The target is a DUF3197 domain-containing protein from Deinococcus, possibly just one domain of it. Its site combines helices with neighbouring strands and loops, and the binder is an antibody Fv. Every structure and binding effect described here is inferred by computation, not seen in an experiment.

Target: MTFTRLLPDTLGFSGAPEATLKAVLTRFQGSDLAGARLILLTDRQGERSVARYAALIELPSRGTADSVALALSAPAFGPHYGPAGTAALLELVQWAETNGLPLRETVLSGPEFHRLSDEPSEAEVRHLIAASSPSDPGIYTTGKNVTAGL

Starting antibody, numbered sequentially along each chain: VH: EVQLQQSGPGLVKPSQTLSLTCAISGDSINSPKHHWNWIRQSPSRGLEWLGRTNPYLSGGNDYAVSVKSRITINPDTSKNQFSLQLNSVTPEDTAVYYCARIEFEFLPGPSGPVEMVWGQGTMVTVSS VL: QAVVTQPASVSGSPGQSITISCTGTSSDVGYLFFVSWYQQHPGKAPKLIIYEDSKRPSGISYRFSGSKSGNTASLTISGLQAEDEANYYCSSTSDGDSFGGGTKVTVL

Here is the predicted structure of the unmutated complex.
């Protein structure tokens, strides 16, 4: 299987949690999300209580085995961006959970996370996906001192 | 110089649990870029990826669908090792088992070639 | 869940080029992201020879080349030599690895 559309649609604005969340949810309004998944790209900055996130959403194309639609949010989620950032992350994860999207996480260094501000290449997106691991939505939806306990 | 050293019994009875350990030297198991894999090989099925762990990440593991209900991979950061447990084995689980480190790099500047390090292999026979 | 399929065997004479195919047969989209190729001689662990569809690790001969078109990846061995007689496996990497069944290369 080869991607036929490998460059992600970029969504939202760096450091703008509400606008970026809206851009993500609007992008997928009315879409068939079967087979989709959410990959949270994170710079934990040492611990989840100060972590920042961007969202990579992979939506397989129905009816063609050769394509995947990709969307990449600006970095705007998580406690790094204050209470609004934390609330936006919670809502994003709840949206994924409600729609049956498996959740994954890829941890990046600060420089790597900064690179996300300049749209990654096809190969870089494949690396972000390949390096991901499953994550438990409960880590983000409990809302309090989110820890890297899992 | 990274080395993976495997240990564990080579004979397991049907319905019991297969347990293997992979000890890591020259590297830390708790590295953000390294995925620690179990792979097995039998004459009938060839190479078969079983699963992977990276304890630096969220702690979730990826497992192959064919074994997902029976497999557990446990990292132990204090001992710098990771283990495989495969429950309820049958003779079809007879294989050479390998642990392996696989690396993925995102940022182009520091990116080097993909590095893959294999353990020496452990022949496990499931027989009465 | 993804399944990749290889021919059981391929043969060639010394000096020729041979090609081994690796095809994704999965109805689940997105599983064949990177294709890697491994060479395995009897009694030894597999050795990575191609990664990210077409890249060669350091120390791997330029006679080995990889490509991908659609959902089929190919390994080409040019200038076939006796030491190339081995089993060759493709894998695809997504949220895990999936190996093909292997292809035995025989040098005539």

Initially, heavy-chain F104, F106 and L107 lie against the target's helices, and heavy-chain K33 forms a salt bridge with target E112. Light-chain F33 and F34 sit near target R126. Each step mutates the baseline, the best design so far.

What does heavy-chain L107V do in CDR-H3? Predicted affinity is essentially unchanged, so the baseline stays. Leucine packs against target E112 and R115, while the shorter valine reaches only E112. The R115 contact appears dispensable here.

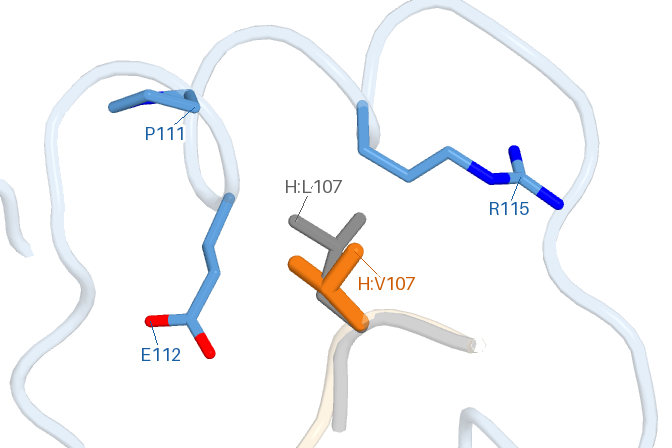
Heavy-chain L107V near target P111, E112 and R115, with the old side chain gray, the new one orange and target residues blue. Only one of the repeated predictions is pictured each time, with dashes for its possible hydrogen bonds; the text goes by what most predictions agree on, which may be fewer bonds.

What about heavy-chain S58K in CDR-H2? It is predicted to boost binding and becomes the baseline. Serine brushes target R44, R48 and P134, among others; lysine only grazes D136 and I139. The pose shifts, however: heavy-chain K33 replaces Y56 and L57 against target V107, H35 hydrogen-bonds to target S133, and L57 meets target E105. The benefit may come from this resettling more than from lysine's own contacts.

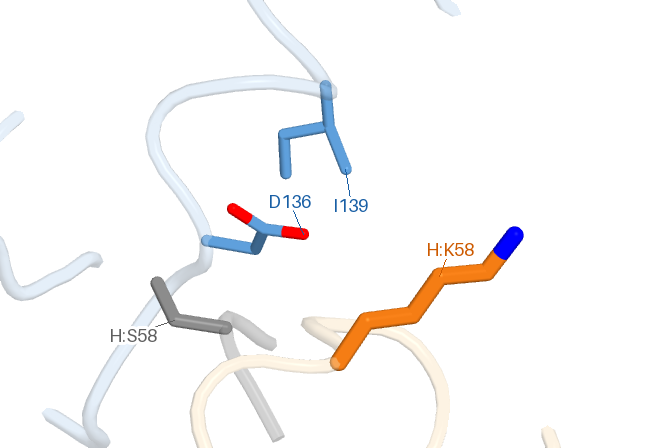
Heavy-chain S58K near target D136 and I139, with the old binder laid onto the new pose.

How does heavy-chain F104K + light-chain L32F fare? Predicted affinity decreases sharply, and the pair is discarded. Heavy-chain F104 had rested on target H127 and A131, and light-chain L32 had skimmed target E58. No reliable pose emerges. A charge may be unwelcome beside alanine, but either mutation could be responsible.

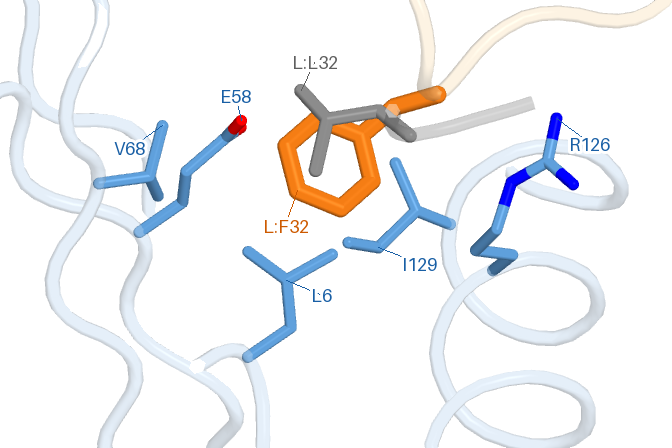
Light-chain L32F among target L6, E58, R126 and I129.

Does heavy-chain Y56F + light-chain F34L change anything? This is a better predicted binder, and both mutations enter the baseline. Without its hydroxyl, the heavy-chain ring moves from target R44 to G46. The light-chain leucine keeps target R126 and trades A123 for H127, while its neighbour F33 gains target I129. A smaller side chain may fit this helix better, though the credit cannot be divided.

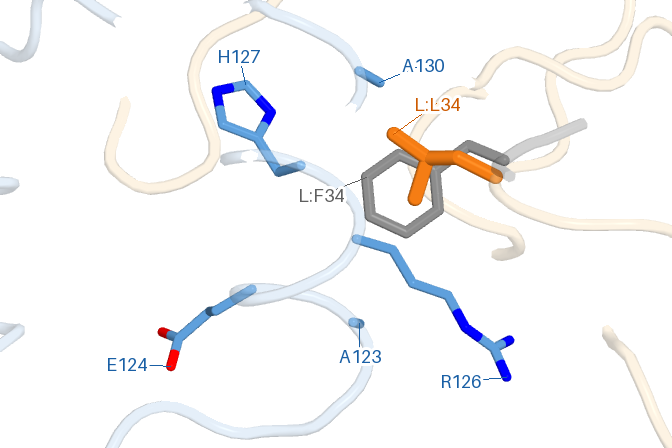
Light-chain F34L beside target A123, R126 and H127.

What follows from heavy-chain F56L + K58R + F104L + F106G? The predicted effect is strongly negative, so none is kept. L56 and R58 hardly reach the target, although L104 packs on target A130 and A131. F106 had covered target E112, E124, H127 and L128; glycine offers only a backbone hydrogen bond to L128. Losing that ring is a plausible cause, but light-chain F33 also loses its hold on target R126 and I129.

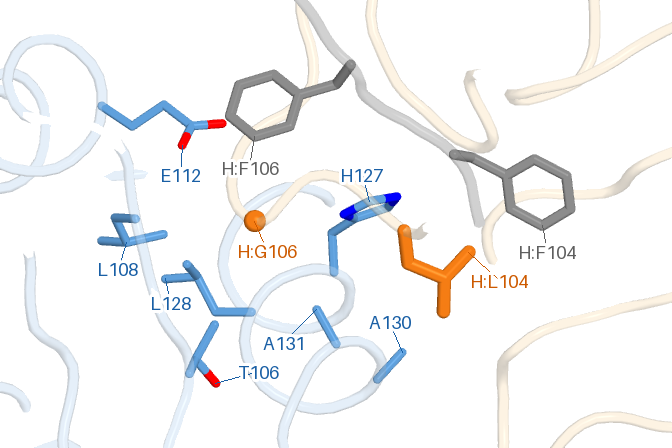
Heavy-chain F106G + F104L near target E112, H127, L128 and A131, with the old binder laid onto the new pose.

And heavy-chain F104Y + E105S? Predicted binding holds about level, and the baseline stands. Tyrosine settles on target A130 and A131, where phenylalanine had only brushed H127, and serine removes a negative charge from beside target E112. Those apparent gains may be offset, since heavy-chain F106 leaves target H127 and light-chain F33 loses its backbone hydrogen bond to target R126.

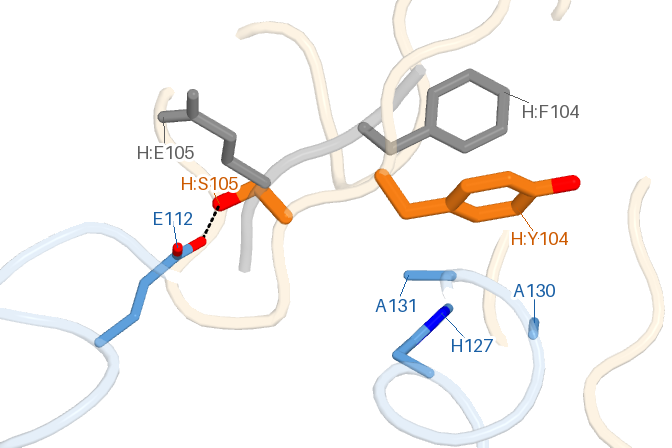
Heavy-chain F104Y + E105S near target E112, H127, A130 and A131.

Where does heavy-chain L107S + light-chain F33Y lead? It is expected to hurt binding and is set aside. Heavy-chain L107 had packed on target P111, E112 and R115; serine instead hydrogen-bonds to E124. The light-chain ring abandons target L6, R126 and I129 for a hydrogen bond with E58, and the pose shifts. The new polar bonds seem not to repay the lost packing.

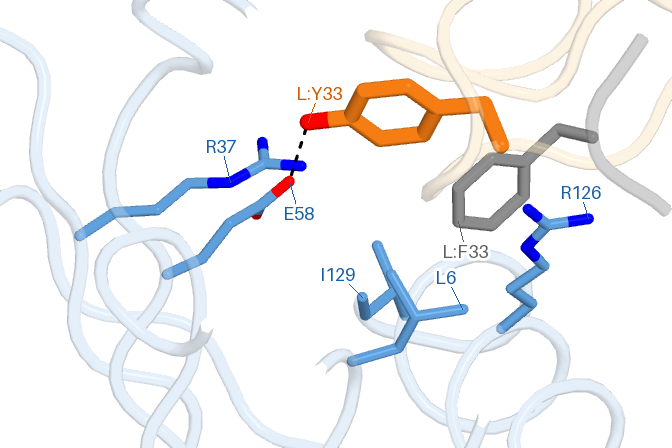
Light-chain F33Y among target L6, E58, R126 and I129.

How about heavy-chain F106L + light-chain L34F? Predicted affinity decreases, so the baseline remains. The heavy-chain leucine keeps target E112 and H127 and adds A131, but loses E124, L128 and the backbone hydrogen bond to E112. The restored light-chain phenylalanine trades target R126 for A123, and light-chain F33 lets go of target I129. That reverses a gain seen with F34L, so both mutations may contribute.

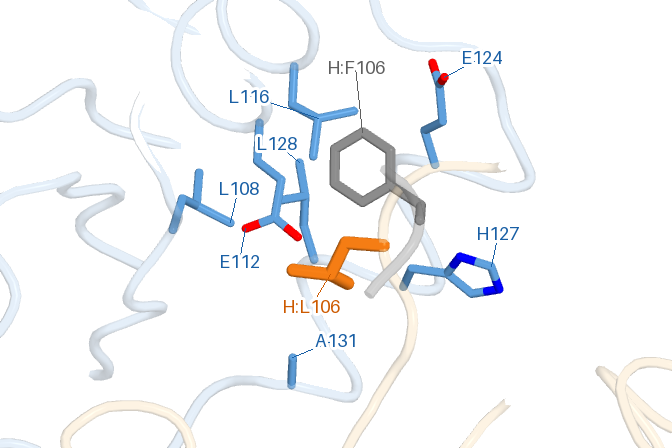
Heavy-chain F106L among target E112, E124, H127, L128 and A131.

What comes of heavy-chain K58R + G59E + F106W with light-chain S94G? This is a far poorer predicted binder, with no dependable pose, and it is dropped. Of the replaced residues, only heavy-chain F106 had substantial contacts. Tryptophan might crowd its space, or the new glutamate might repel nearby target D136, but neither idea is tested alone.

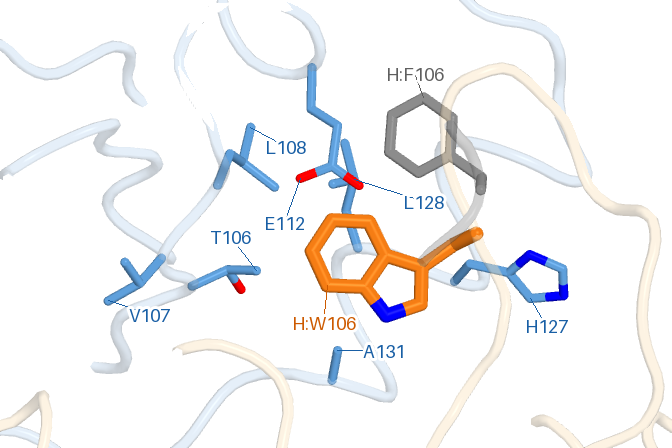
Heavy-chain F106W near target E112, H127, L128 and A131.

What happens with heavy-chain N61I + F104S and light-chain E52Q + T93S? The combination is predicted to diminish binding greatly and goes no further. Light-chain E52 had hydrogen-bonded to target H127, while the other three made only glancing contacts. With no trustworthy pose to inspect, the cause stays open.

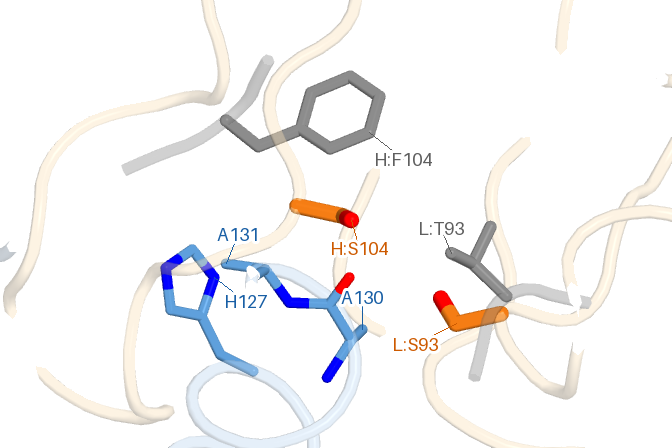
Heavy-chain F104S + light-chain T93S near target H127, A130 and A131, with the variant laid onto the earlier design's pose.

What is the effect of heavy-chain K33L + light-chain S94I? Predicted affinity decreases steeply, the pose becomes uncertain, and neither is retained. Heavy-chain K33 had both packed on target V107 and paired with E112, whereas light-chain S94 only skimmed target I129 and A130. Leucine cannot form that salt bridge, making it the likelier culprit.

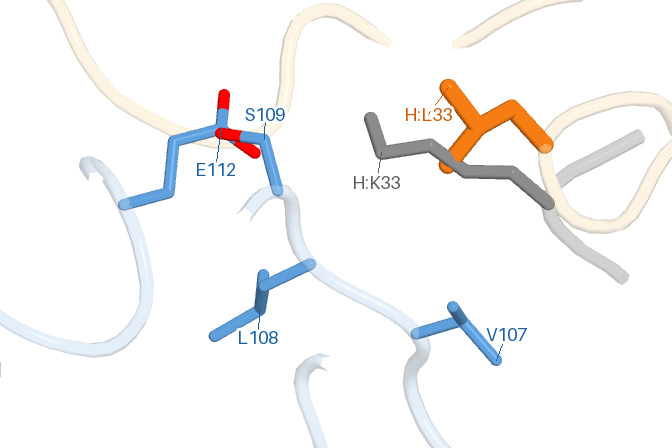
Heavy-chain K33L beside target V107, S109 and E112.

How does the design respond to heavy-chain H35V + L107Y? The pair is expected to hurt considerably, leaving the baseline in place. H35 had hydrogen-bonded to target S133 and the A131 backbone; valine cannot, and makes no lasting contact. Tyrosine keeps target E112 and R115 but loses P111. As the pose shifts, heavy-chain L57 also loses its backbone bond to target D136, suggesting a disturbance beyond the mutated positions.

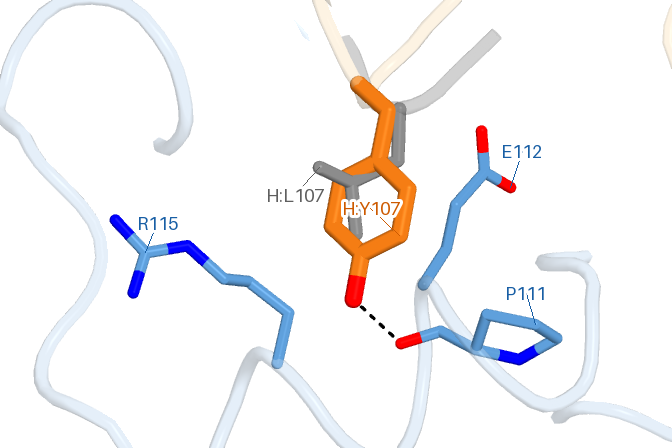
Heavy-chain L107Y beside target P111, E112 and R115.

What about heavy-chain E105S with light-chain K55N + S94K + D95N? Predicted affinity increases, and all four join the baseline. Heavy-chain S105 replaces a like-charge encounter with a hydrogen bond to target E112. In CDR-L3, K94 forms a salt bridge with target E58 and packs on I129, despite lying near the positive R37. N95 exchanges a salt bridge to target R37 for hydrogen bonds to R37, S132 and the I129 backbone. Light-chain position 55 makes no lasting contact either way. Since E105S gave no net gain alongside F104Y, the CDR-L3 network is an attractive, unproven explanation.

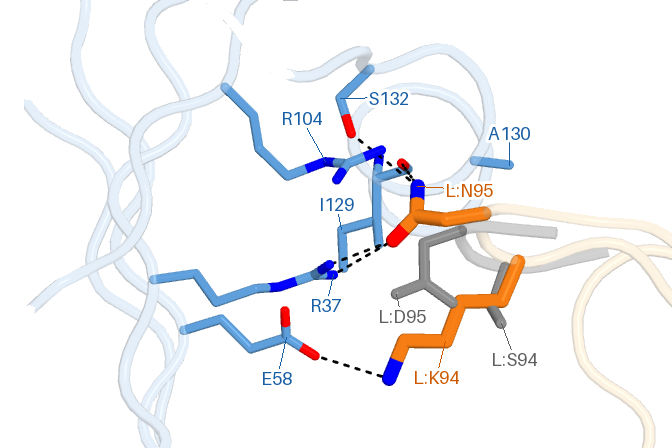
Light-chain D95N + S94K among target R37, E58, R104, I129 and S132.

What does heavy-chain G60I + light-chain S26G bring? The predicted effect is heavily negative, and both are rejected. Isoleucine packs on target P134, which glycine only brushed, while light-chain position 26 stays off the target. Elsewhere, heavy-chain K33, S105 and F106 lose contacts with target V107, E112 and H127, respectively. Perhaps the added bulk displaces the heavy chain, or its loop needs glycine's flexibility.

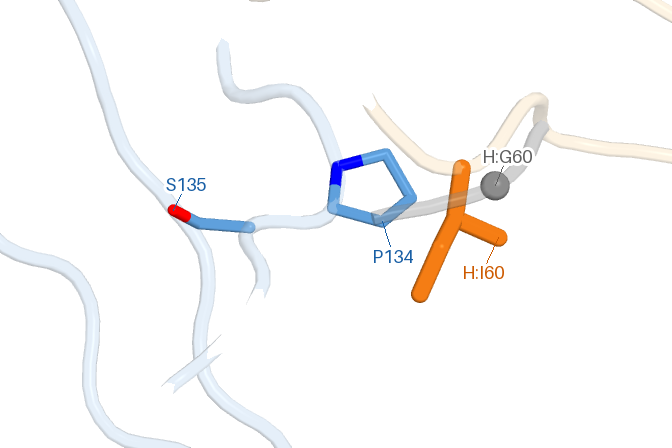
Heavy-chain G60I beside target P134 and S135.

And light-chain Y31R + K94Y? Predicted affinity scarcely moves, so the baseline is unchanged. Arginine gives up the packing of Y31 on target F3. Y94 replaces the salt bridge with hydrogen bonds to target R37 and E58 and still packs on I129. A positive charge here therefore seems optional, though opposing effects could cancel.

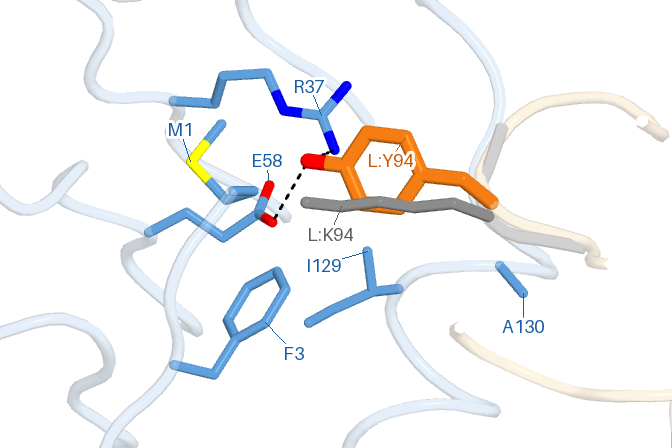
Light-chain K94Y near target R37, E58 and I129.

The best design carries heavy-chain Y56F + S58K + E105S and light-chain F34L + K55N + S94K + D95N. It is a far better predicted binder than the start, with a confidently modelled interface.

Final antibody: VH: EVQLQQSGPGLVKPSQTLSLTCAISGDSINSPKHHWNWIRQSPSRGLEWLGRTNPFLKGGNDYAVSVKSRITINPDTSKNQFSLQLNSVTPEDTAVYYCARIEFSFLPGPSGPVEMVWGQGTMVTVSS VL: QAVVTQPASVSGSPGQSITISCTGTSSDVGYLFLVSWYQQHPGKAPKLIIYEDSNRPSGISYRFSGSKSGNTASLTISGLQAEDEANYYCSSTKNGDSFGGGTKVTVL

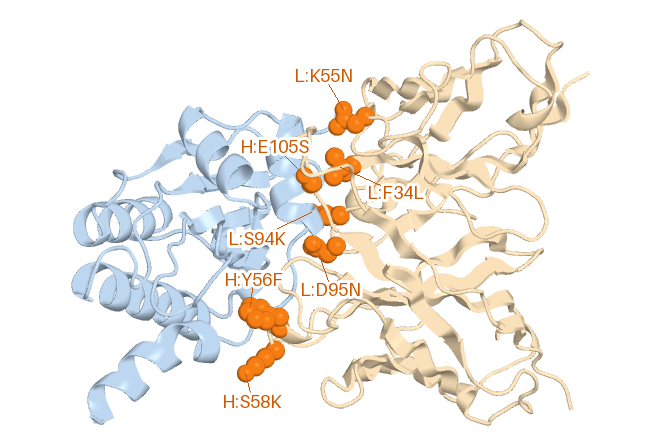
The final complex, with the target pale blue, the binder pale orange and side chains that differ from the start shown as orange spheres.

So what does this target want? Most mutations came in groups, so the lessons are tentative. On the heavy chain, the predictions favor K33 and a neutral, polar S105 facing target E112, H35 bonding to target A131 and S133, and lysine at 58. Against the helices, they favor an aromatic ring at 104, phenylalanine at 106 and a modest hydrophobic side chain at 107. Heavy-chain R52, L57 and D62 hold the target's loop from S132 to D136.

On the light chain, they favor F33 and L34 against target R126, with E52 bonding to target H127. Position 94 suits lysine or tyrosine, which reach both target E58 and I129, and position 95 suits asparagine, which bonds to target R37 and S132. The predictions counsel against adding bulk at heavy-chain 60, resizing heavy-chain F106, removing the polar groups of heavy-chain K33 and H35, or trading broad packing for isolated hydrogen bonds.